The target is a bacterial tRNA-specific adenosine deaminase.

Target sequence: MVQNAGNSLAGQRDVHFMEMALEEARQAAREGEIPVGAVLVRDGQVLARDHNRREQDRDATAHAEFLVIRQACRLLRRWRLSDTTLYVTLEPCPMCAGAIWNARVGRLVYGAWDSAAGSCGSQFNLPAHPSLNFRTEVTAGVLEEECRKILQDFLKARR

Starting nanobody, numbered sequentially along its chain: QVQLQESGGGLVQPGGSLRLSCSASGSSGIFNGMGWYRQALGKQRELVANISINGFAAYIDSVKGRFTISRDNAKNMVYLQMNSLKPEDTAVYFCNARRALGGGIGDEEEYWGQGTQVTVSS

Computed backbone of the complex, before any changes:
């Protein structure tokens, strides 16, 4: 089950931080990377922001979500991120959904669904899996069309 | 050719209900995701609800608890049951369907219907 928690004030903050994640996605596109961006926030402050770097880093795990989780853990000198919200422009894949659970990320907000491999409400719903001992709160569809369009435009340009 | 056709819109009083349907024709496969979007006069189109191939549904906050999305994969149909309708739900409702092409993240076909008008007015 996908948990949704929000009101008009939470919605405005979600839009603000998702727009920052979109800025990271645009940078990824300029670098020739699939345009996925992420921002990790605690108490209204950005702890880390980054984007997909798989091609330039030659690293299959260099997804936006994974990078910001690692950066935040180093910054805070701990592995638990239960007081944070992760904003990402595209629904996390199986690897990143697992990383979110491992890090105890308190809340996940994503824009576009990944119909093929999405693990937070499309192919799987890992955050809501009944056997896991921690549940990340999930809000989906924030700036969904903008997040999806940047991916579509990137693929069209590479035809 | 894939064609999406919505039906079930109309005029209803506040507190009333409507059920929207969308049929997809010209497809030999099941869509990975289907959804409903709406566009009120003078506003940008917004997501209302999404449903995955496996039946996982998501809604925007303003409709949660009042709207239910469902799909029938055998018939290539998606439905939106709209209860407790409010004047702010007045909009043209569009069906959307997406099918992954297998080329990686974001490599998908996307289709839109023509839209069906829903008007909530006393």
């Amino acid at each position: 089950m996908v948990q949704n928690a929000g009101n008009s004030l939470a919605g405005q903050r979600d839009v603000h931080f998702m727009e920052m994640a979109l800025e990271e996605a645009r940078q990824a596109a300029r670098e020739g990377e699939i345009p996925v961006g992420a921002v990790l926030v605690r108490d209204g402050q950005v702890l880390a922001r980054d984007h997909n770097r798989r091609e330039q880093d030659r690293d299959a795990t260099a997804h936006a979500e994974f990078l910001v989780i690692r950066q935040a853990c180093r910054l805070l000198r701990r592995w638990r991120l239960s007081d944070t919200t992760l904003y990402v422009t595209l629904e996390p894949c199986p690897m990143c959904a697992g990383a979110i659970w491992n890090a105890r990320v308190g809340r996940l907000v994503y824009g576009a669904w990944d119909s093929a491999a999405g693990s937070c409400g499309s192919q799987f719903n890992l955050p809501a899996h009944p056997s896991l001992n921690f549940r990340t709160e999930v809000t989906a569809g924030v700036l969904e069309e903008e997040c999806r369009k940047i991916l579509q435009d990137f693929l069209k340009a590479r035809r | 050719q894939v064609q999406l056709q919505e039906s079930g819109g109309g005029l209803v009083q506040p507190g009333g209900s409507l059920r929207l349907s969308c049929s997809a024709s010209g497809s030999s496969g099941i869509f990975n995701g289907m959804g409903w979007y709406r566009q009120a006069l003078g506003k940008q189109r917004e997501l209302v609800a999404n449903i995955s191939i496996n039946g996982f549904a998501a809604y925007i906050d303003s409709v949660k608890g009042r709207f239910t999305i469902s799909r029938d994969n055998a018939k290539n149909m998606v439905y939106l049951q709209m209860n407790s309708l409010k004047p702010e739900d007045t909009a043209v409702y569009f069906c959307n369907a997406r099918r992954a092409l297998g080329g990686g993240i974001g490599d998908e076909e996307e289709y839109w219907g023509q839209g069906t008008q829903v008007t909530v007015s006393s």

All structures and all effects of edits described here are computed predictions, not measurements.

The first variant carries Phe56Ile in the binder's CDR2, where the phenylalanine rests against target Gly121, Phe124 and Asn125. Versus the parent, meaning the best design so far, it is predicted to bind worse and is dropped. No reliable pose emerges, so we can only infer that the starting design depends on the ring's broad surface.

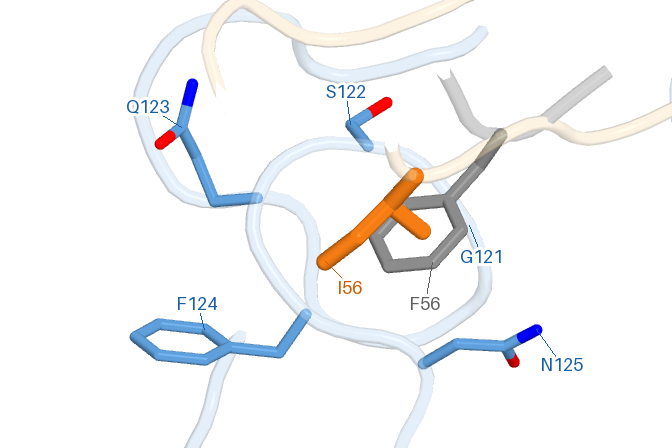
Phe56Ile beside target Gly121 to Asn125, with the old side chain gray, the new one orange and target residues blue. The close-ups each come from a single predicted structure, whose polar contacts are dashed; the discussion ignores those that don't recur across predictions.

Ala57Ser changes the neighboring binder residue, which has no steady contact with the target. With this edit, predicted affinity stays about where it is, and the parent is kept. Serine finds no partner either, which probably explains the indifference.

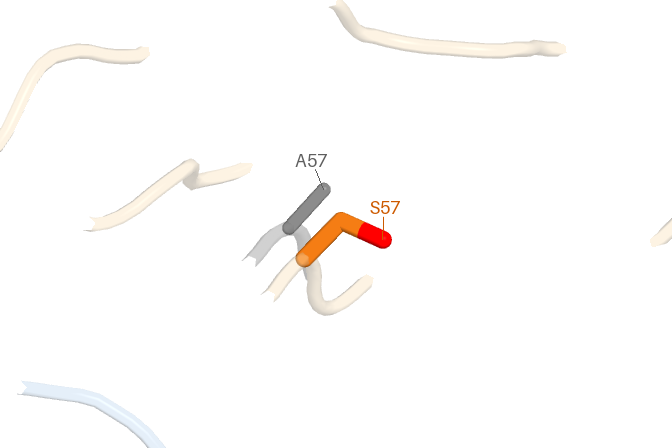
Ala57Ser, with no target residue near enough to draw.

Glu110Gln neutralizes a CDR3 glutamate that forms a salt bridge with target Arg148 and a hydrogen bond with target Gln152. Set against the parent, its computed affinity comes out about even, so glutamate stays. Glutamine replaces both contacts with a hydrogen bond to Arg148, suggesting that a neutral polar partner suffices here.

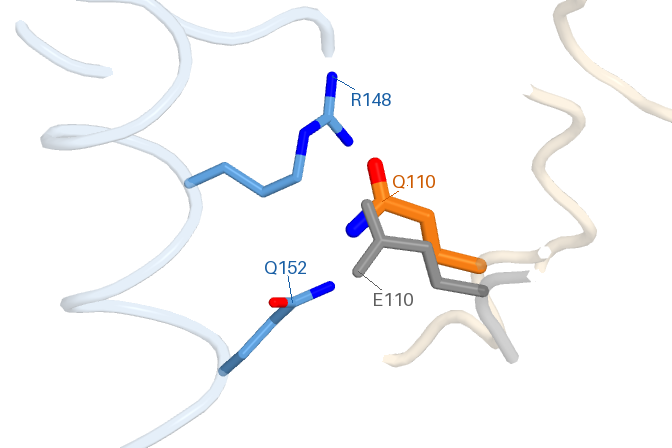
Glu110Gln with target Arg148 and Gln152.

Glu108Lys reverses the charge of a CDR3 residue that only grazes target Ser115 and Arg148. With it applied, modelled binding is sharply reduced, and the edit is discarded. The variant cannot be placed with confidence. Repulsion from Arg148 is a plausible cause, since charges act on each other without close contact.

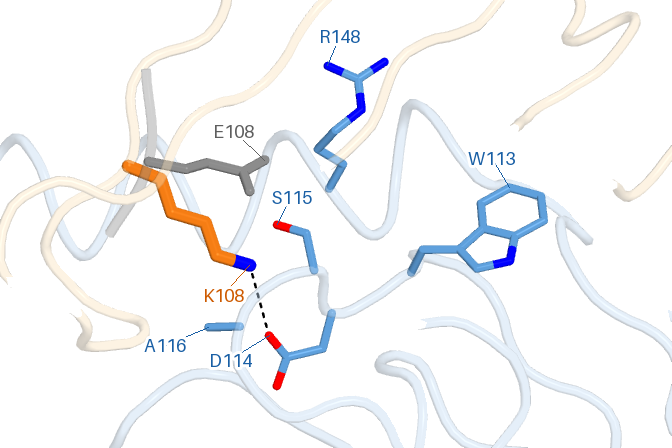
Glu108Lys near target Trp113 to Ala116 and Arg148.

Glu110Lys makes the same reversal at the binder glutamate paired with target Arg148 and Gln152. The predicted verdict on binding is much worsened, and the parent stands. Again there is no dependable pose. Since glutamine is tolerated, the likely trouble is a positive charge facing Arg148, more than the missing salt bridge.

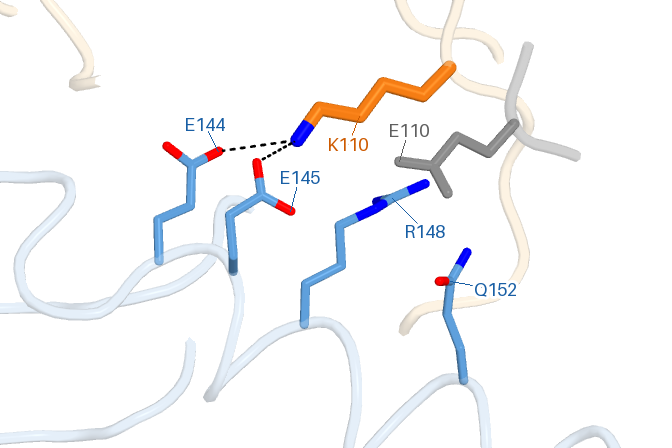
Glu110Lys with target Glu144, Glu145, Arg148 and Gln152.

Asn50Thr alters a CDR2 residue lying against target Trp113. Versus the parent, this variant is predicted to bind better, and it becomes the new parent. Threonine still meets Trp113, but the pose shifts: binder Tyr37 gains a hydrogen bond to that tryptophan, and binder Arg45 settles against target Glu145, though also near the like-charged target Arg148. The compact, less polar threonine may seat the indole ring better, bringing the framework into closer engagement.

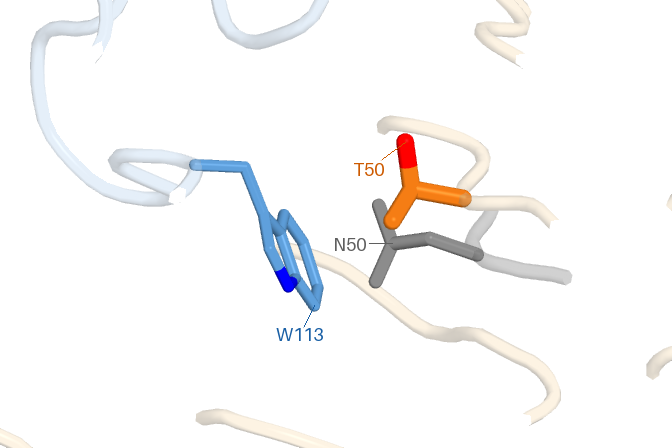
Asn50Thr beside target Trp113.

Ala57Val enlarges a binder alanine that now just brushes target Gly121. Affinity is expected to stay roughly level, and the edit is not retained. Valine only skims target Gly121 and Asn125. Elsewhere, binder Asn54 gains a hydrogen bond to target Gln123, binder Asp61 is no longer near the like-charged target Asp14, and binder Ile105 loses target Leu151. These changes may offset one another.

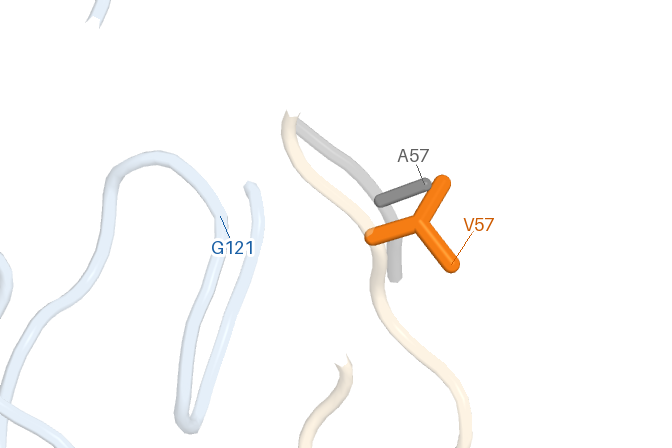
Ala57Val beside target Gly121.

Ile53Val shortens a CDR2 side chain in marginal contact with target Gln123. Its predicted affinity comes out about even with that of the parent, which is kept. Valine makes no steady contact, so the lost touch probably contributes little.

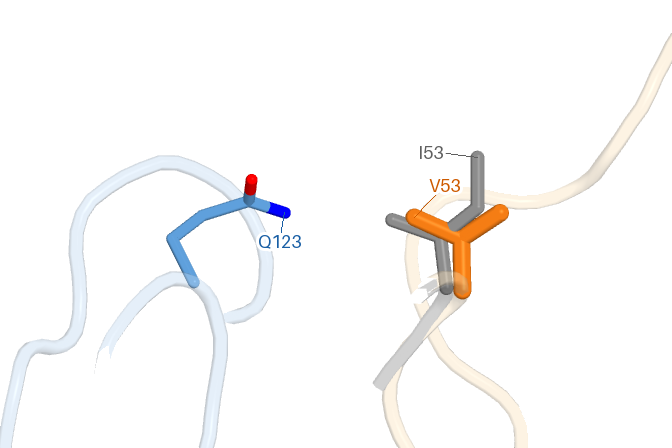
Ile53Val near target Gln123.

Met34Tyr replaces a CDR1 methionine that hardly reaches target Trp113. With it applied, binding is predicted to be roughly maintained, and methionine remains. Tyrosine touches Trp113 just as lightly, while binder Ile105 loses target Leu151. An extra aromatic ring apparently offers little without real packing.

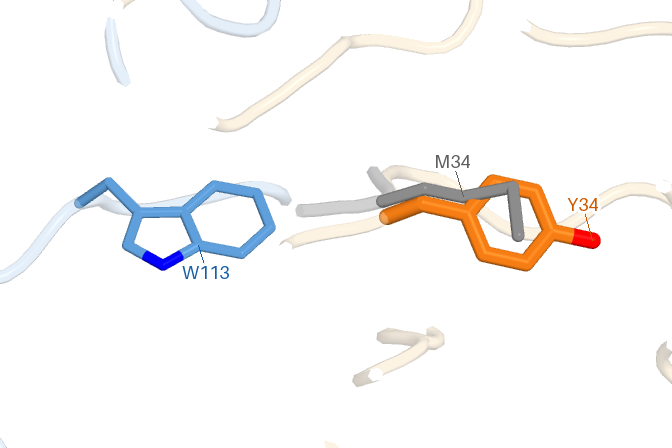
Met34Tyr near target Trp113.

Arg98Glu reverses a charge in CDR3. The arginine hydrogen-bonds to the backbone of target Trp113, lies against that residue and target Ser115, and forms a salt bridge with target Glu144, while sitting near target Arg148. The computed verdict is greatly worsened binding, so arginine stays. No trustworthy pose results. Glutamate probably forfeits the backbone bond and repels Glu144, outweighing any attraction to Arg148.

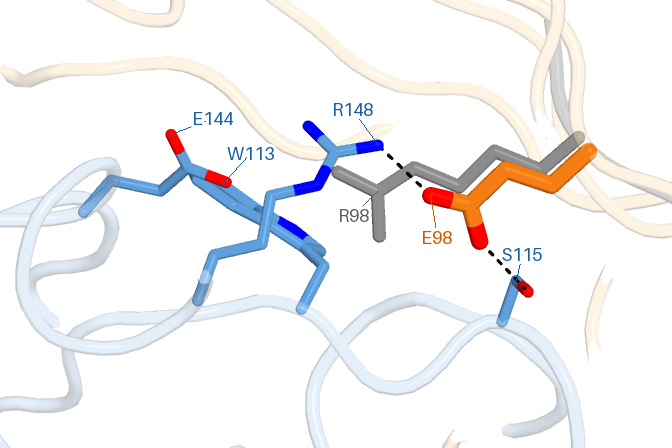
Arg98Glu with target Trp113, Ser115, Glu144 and Arg148.

Phe56Ile is now made in the parent carrying Thr50, where the ring contacts target Gly121, Gln123, Phe124 and Asn125. Versus this parent, the variant is predicted to bind far better, and it takes over. Isoleucine fits against target Gly121, Ser122 and Phe124, binder Ala58 also reaches Gly121, and binder Asp61 no longer sits near target Asp14. The same edit was harmful in the starting design, and the two parents differ only at position 50. The shifted pose plausibly lets a smaller, branched side chain nestle against this loop.

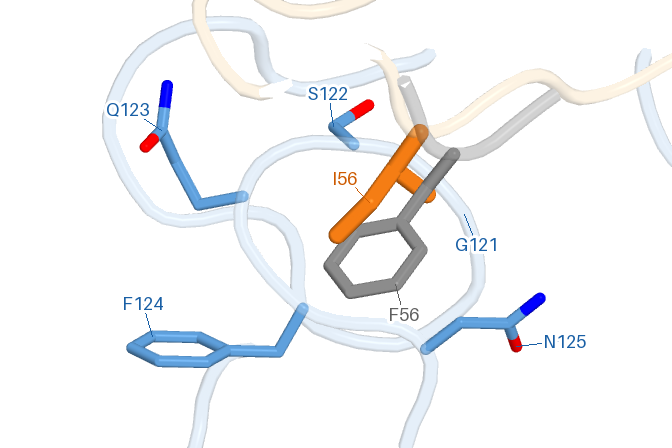
Phe56Ile in the Thr50 parent, beside target Gly121 to Asn125.

Thr50Tyr puts a large ring where the binder's threonine meets target Trp113. With this edit, affinity is expected to fall steeply, so threonine is retained. Tyrosine still contacts Trp113, but the pose moves. Binder Ser52 and Asn54 gain hydrogen bonds to the backbone of target Gly121, while binder Tyr37 loses its bond to Trp113 and its packing against target Glu144. The bulk probably levers the framework out of position.

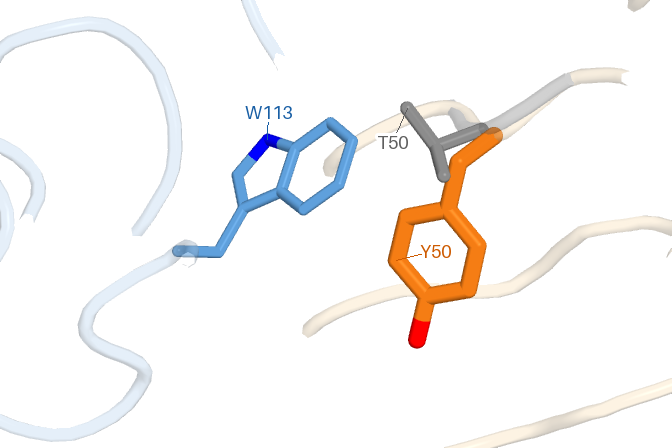
Thr50Tyr beside target Trp113, with the old binder laid onto the new pose.

Arg98Ile substitutes a hydrophobic residue for the binder arginine that engages target Trp113, Ser115 and Glu144. Its modelled affinity comes out far behind the parent's, and it is dropped. No pose is convincing. With both an acidic and a nonpolar replacement faring badly, arginine's reach, charge and hydrogen bonding seem to matter in themselves.

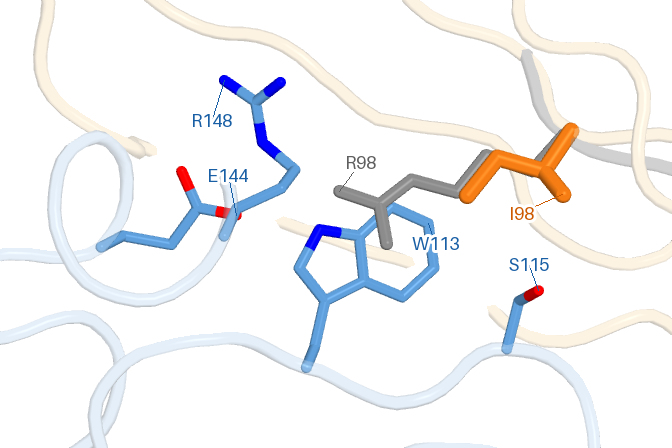
Arg98Ile laid onto the parent's pose, with target Trp113, Ser115, Glu144 and Arg148.

Ser52Asn enlarges a CDR2 serine that sits against target Ser122 and hydrogen-bonds to its backbone. With it applied, predicted binding is greatly reduced, and the parent stands. Asparagine keeps both interactions, but binder Ile56 loses its contacts with target Ser122 and Phe124. The longer side chain may prop CDR2 away from the target loop.

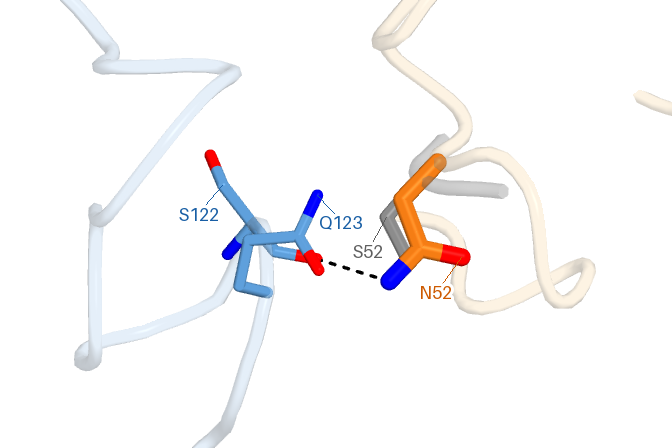
Ser52Asn with target Ser122 and Gln123.

Asn32Ser trims a CDR1 residue resting on target Ser115. The predicted verdict on binding is essentially steady, and asparagine is kept. Serine preserves the contact and adds a hydrogen bond. Binder Glu108 also bonds to the backbones of target Ser115 and Ala116, but approaches target Asp114. That repulsion, or the cost of stripping water from polar groups, may cancel the gains.

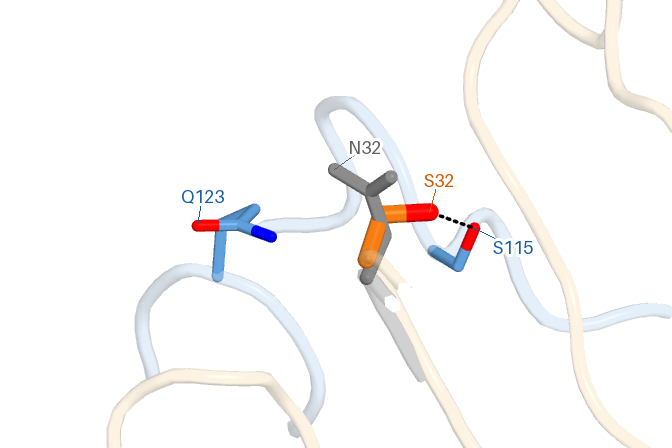
Asn32Ser with target Ser115 and Gln123.

Ser52Gly removes the binder side chain that touches target Ser122 and bonds to its backbone. Versus the parent, this variant is predicted to bind better, and it is adopted. Glycine scarcely contacts Ser122, yet the backbone of binder Asn32 now hydrogen-bonds to target Gln123, and binder Ile105 reaches target Ile34. Together with the asparagine result, this suggests that room at position 52 is worth more than its hydrogen bond.

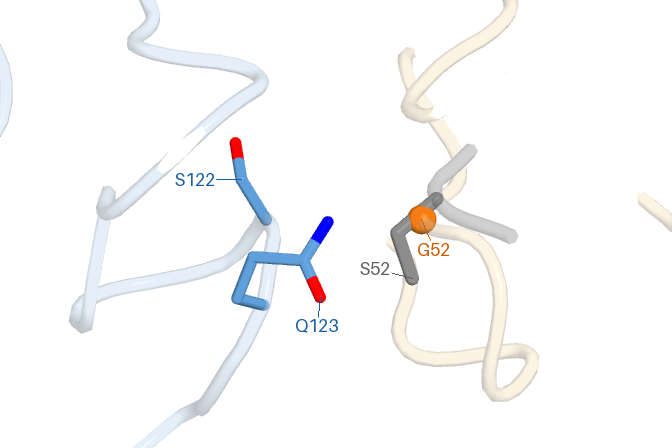
Ser52Gly with target Ser122 and Gln123.

The best design overall combines Asn50Thr, Ser52Gly and Phe56Ile. It has a confidently modelled interface and is predicted to bind far better than the start.

Final sequence: QVQLQESGGGLVQPGGSLRLSCSASGSSGIFNGMGWYRQALGKQRELVATIGINGIAAYIDSVKGRFTISRDNAKNMVYLQMNSLKPEDTAVYFCNARRALGGGIGDEEEYWGQGTQVTVSS

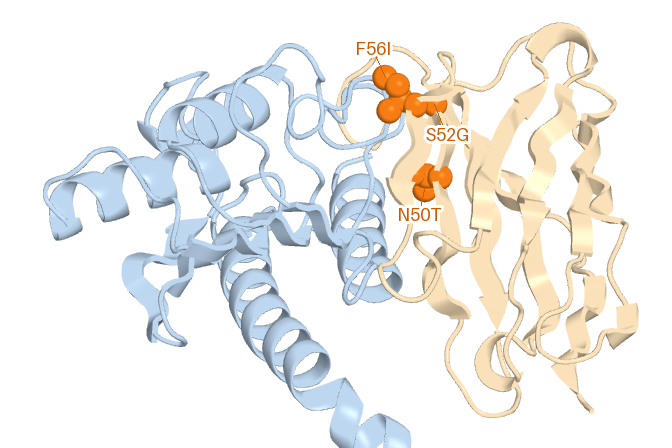
The final complex, with the target pale blue, the binder pale orange and the side chains changed from the start as orange spheres.

Against this target, the predictions favor a compact CDR2: threonine at binder position 50 against target Trp113, glycine at 52 beside target Ser122 and, once Thr50 is present, isoleucine at 56 against target Gly121 and Phe124. They also favor keeping binder Arg98, which links target Trp113, Ser115 and Glu144. At binder position 110, either glutamate or glutamine appears to suit target Arg148. The framework's Tyr37, Arg45 and Leu47 add contacts around target Trp113, Glu144 and Glu145, although no edit tests them.

The substitutions tried at binder positions 32, 34, 53 and 57 make little predicted difference. What the predictions disfavor is bulk at 50 or 52, the loss of Arg98, and positive charge at 108 or 110, near the target's Arg148.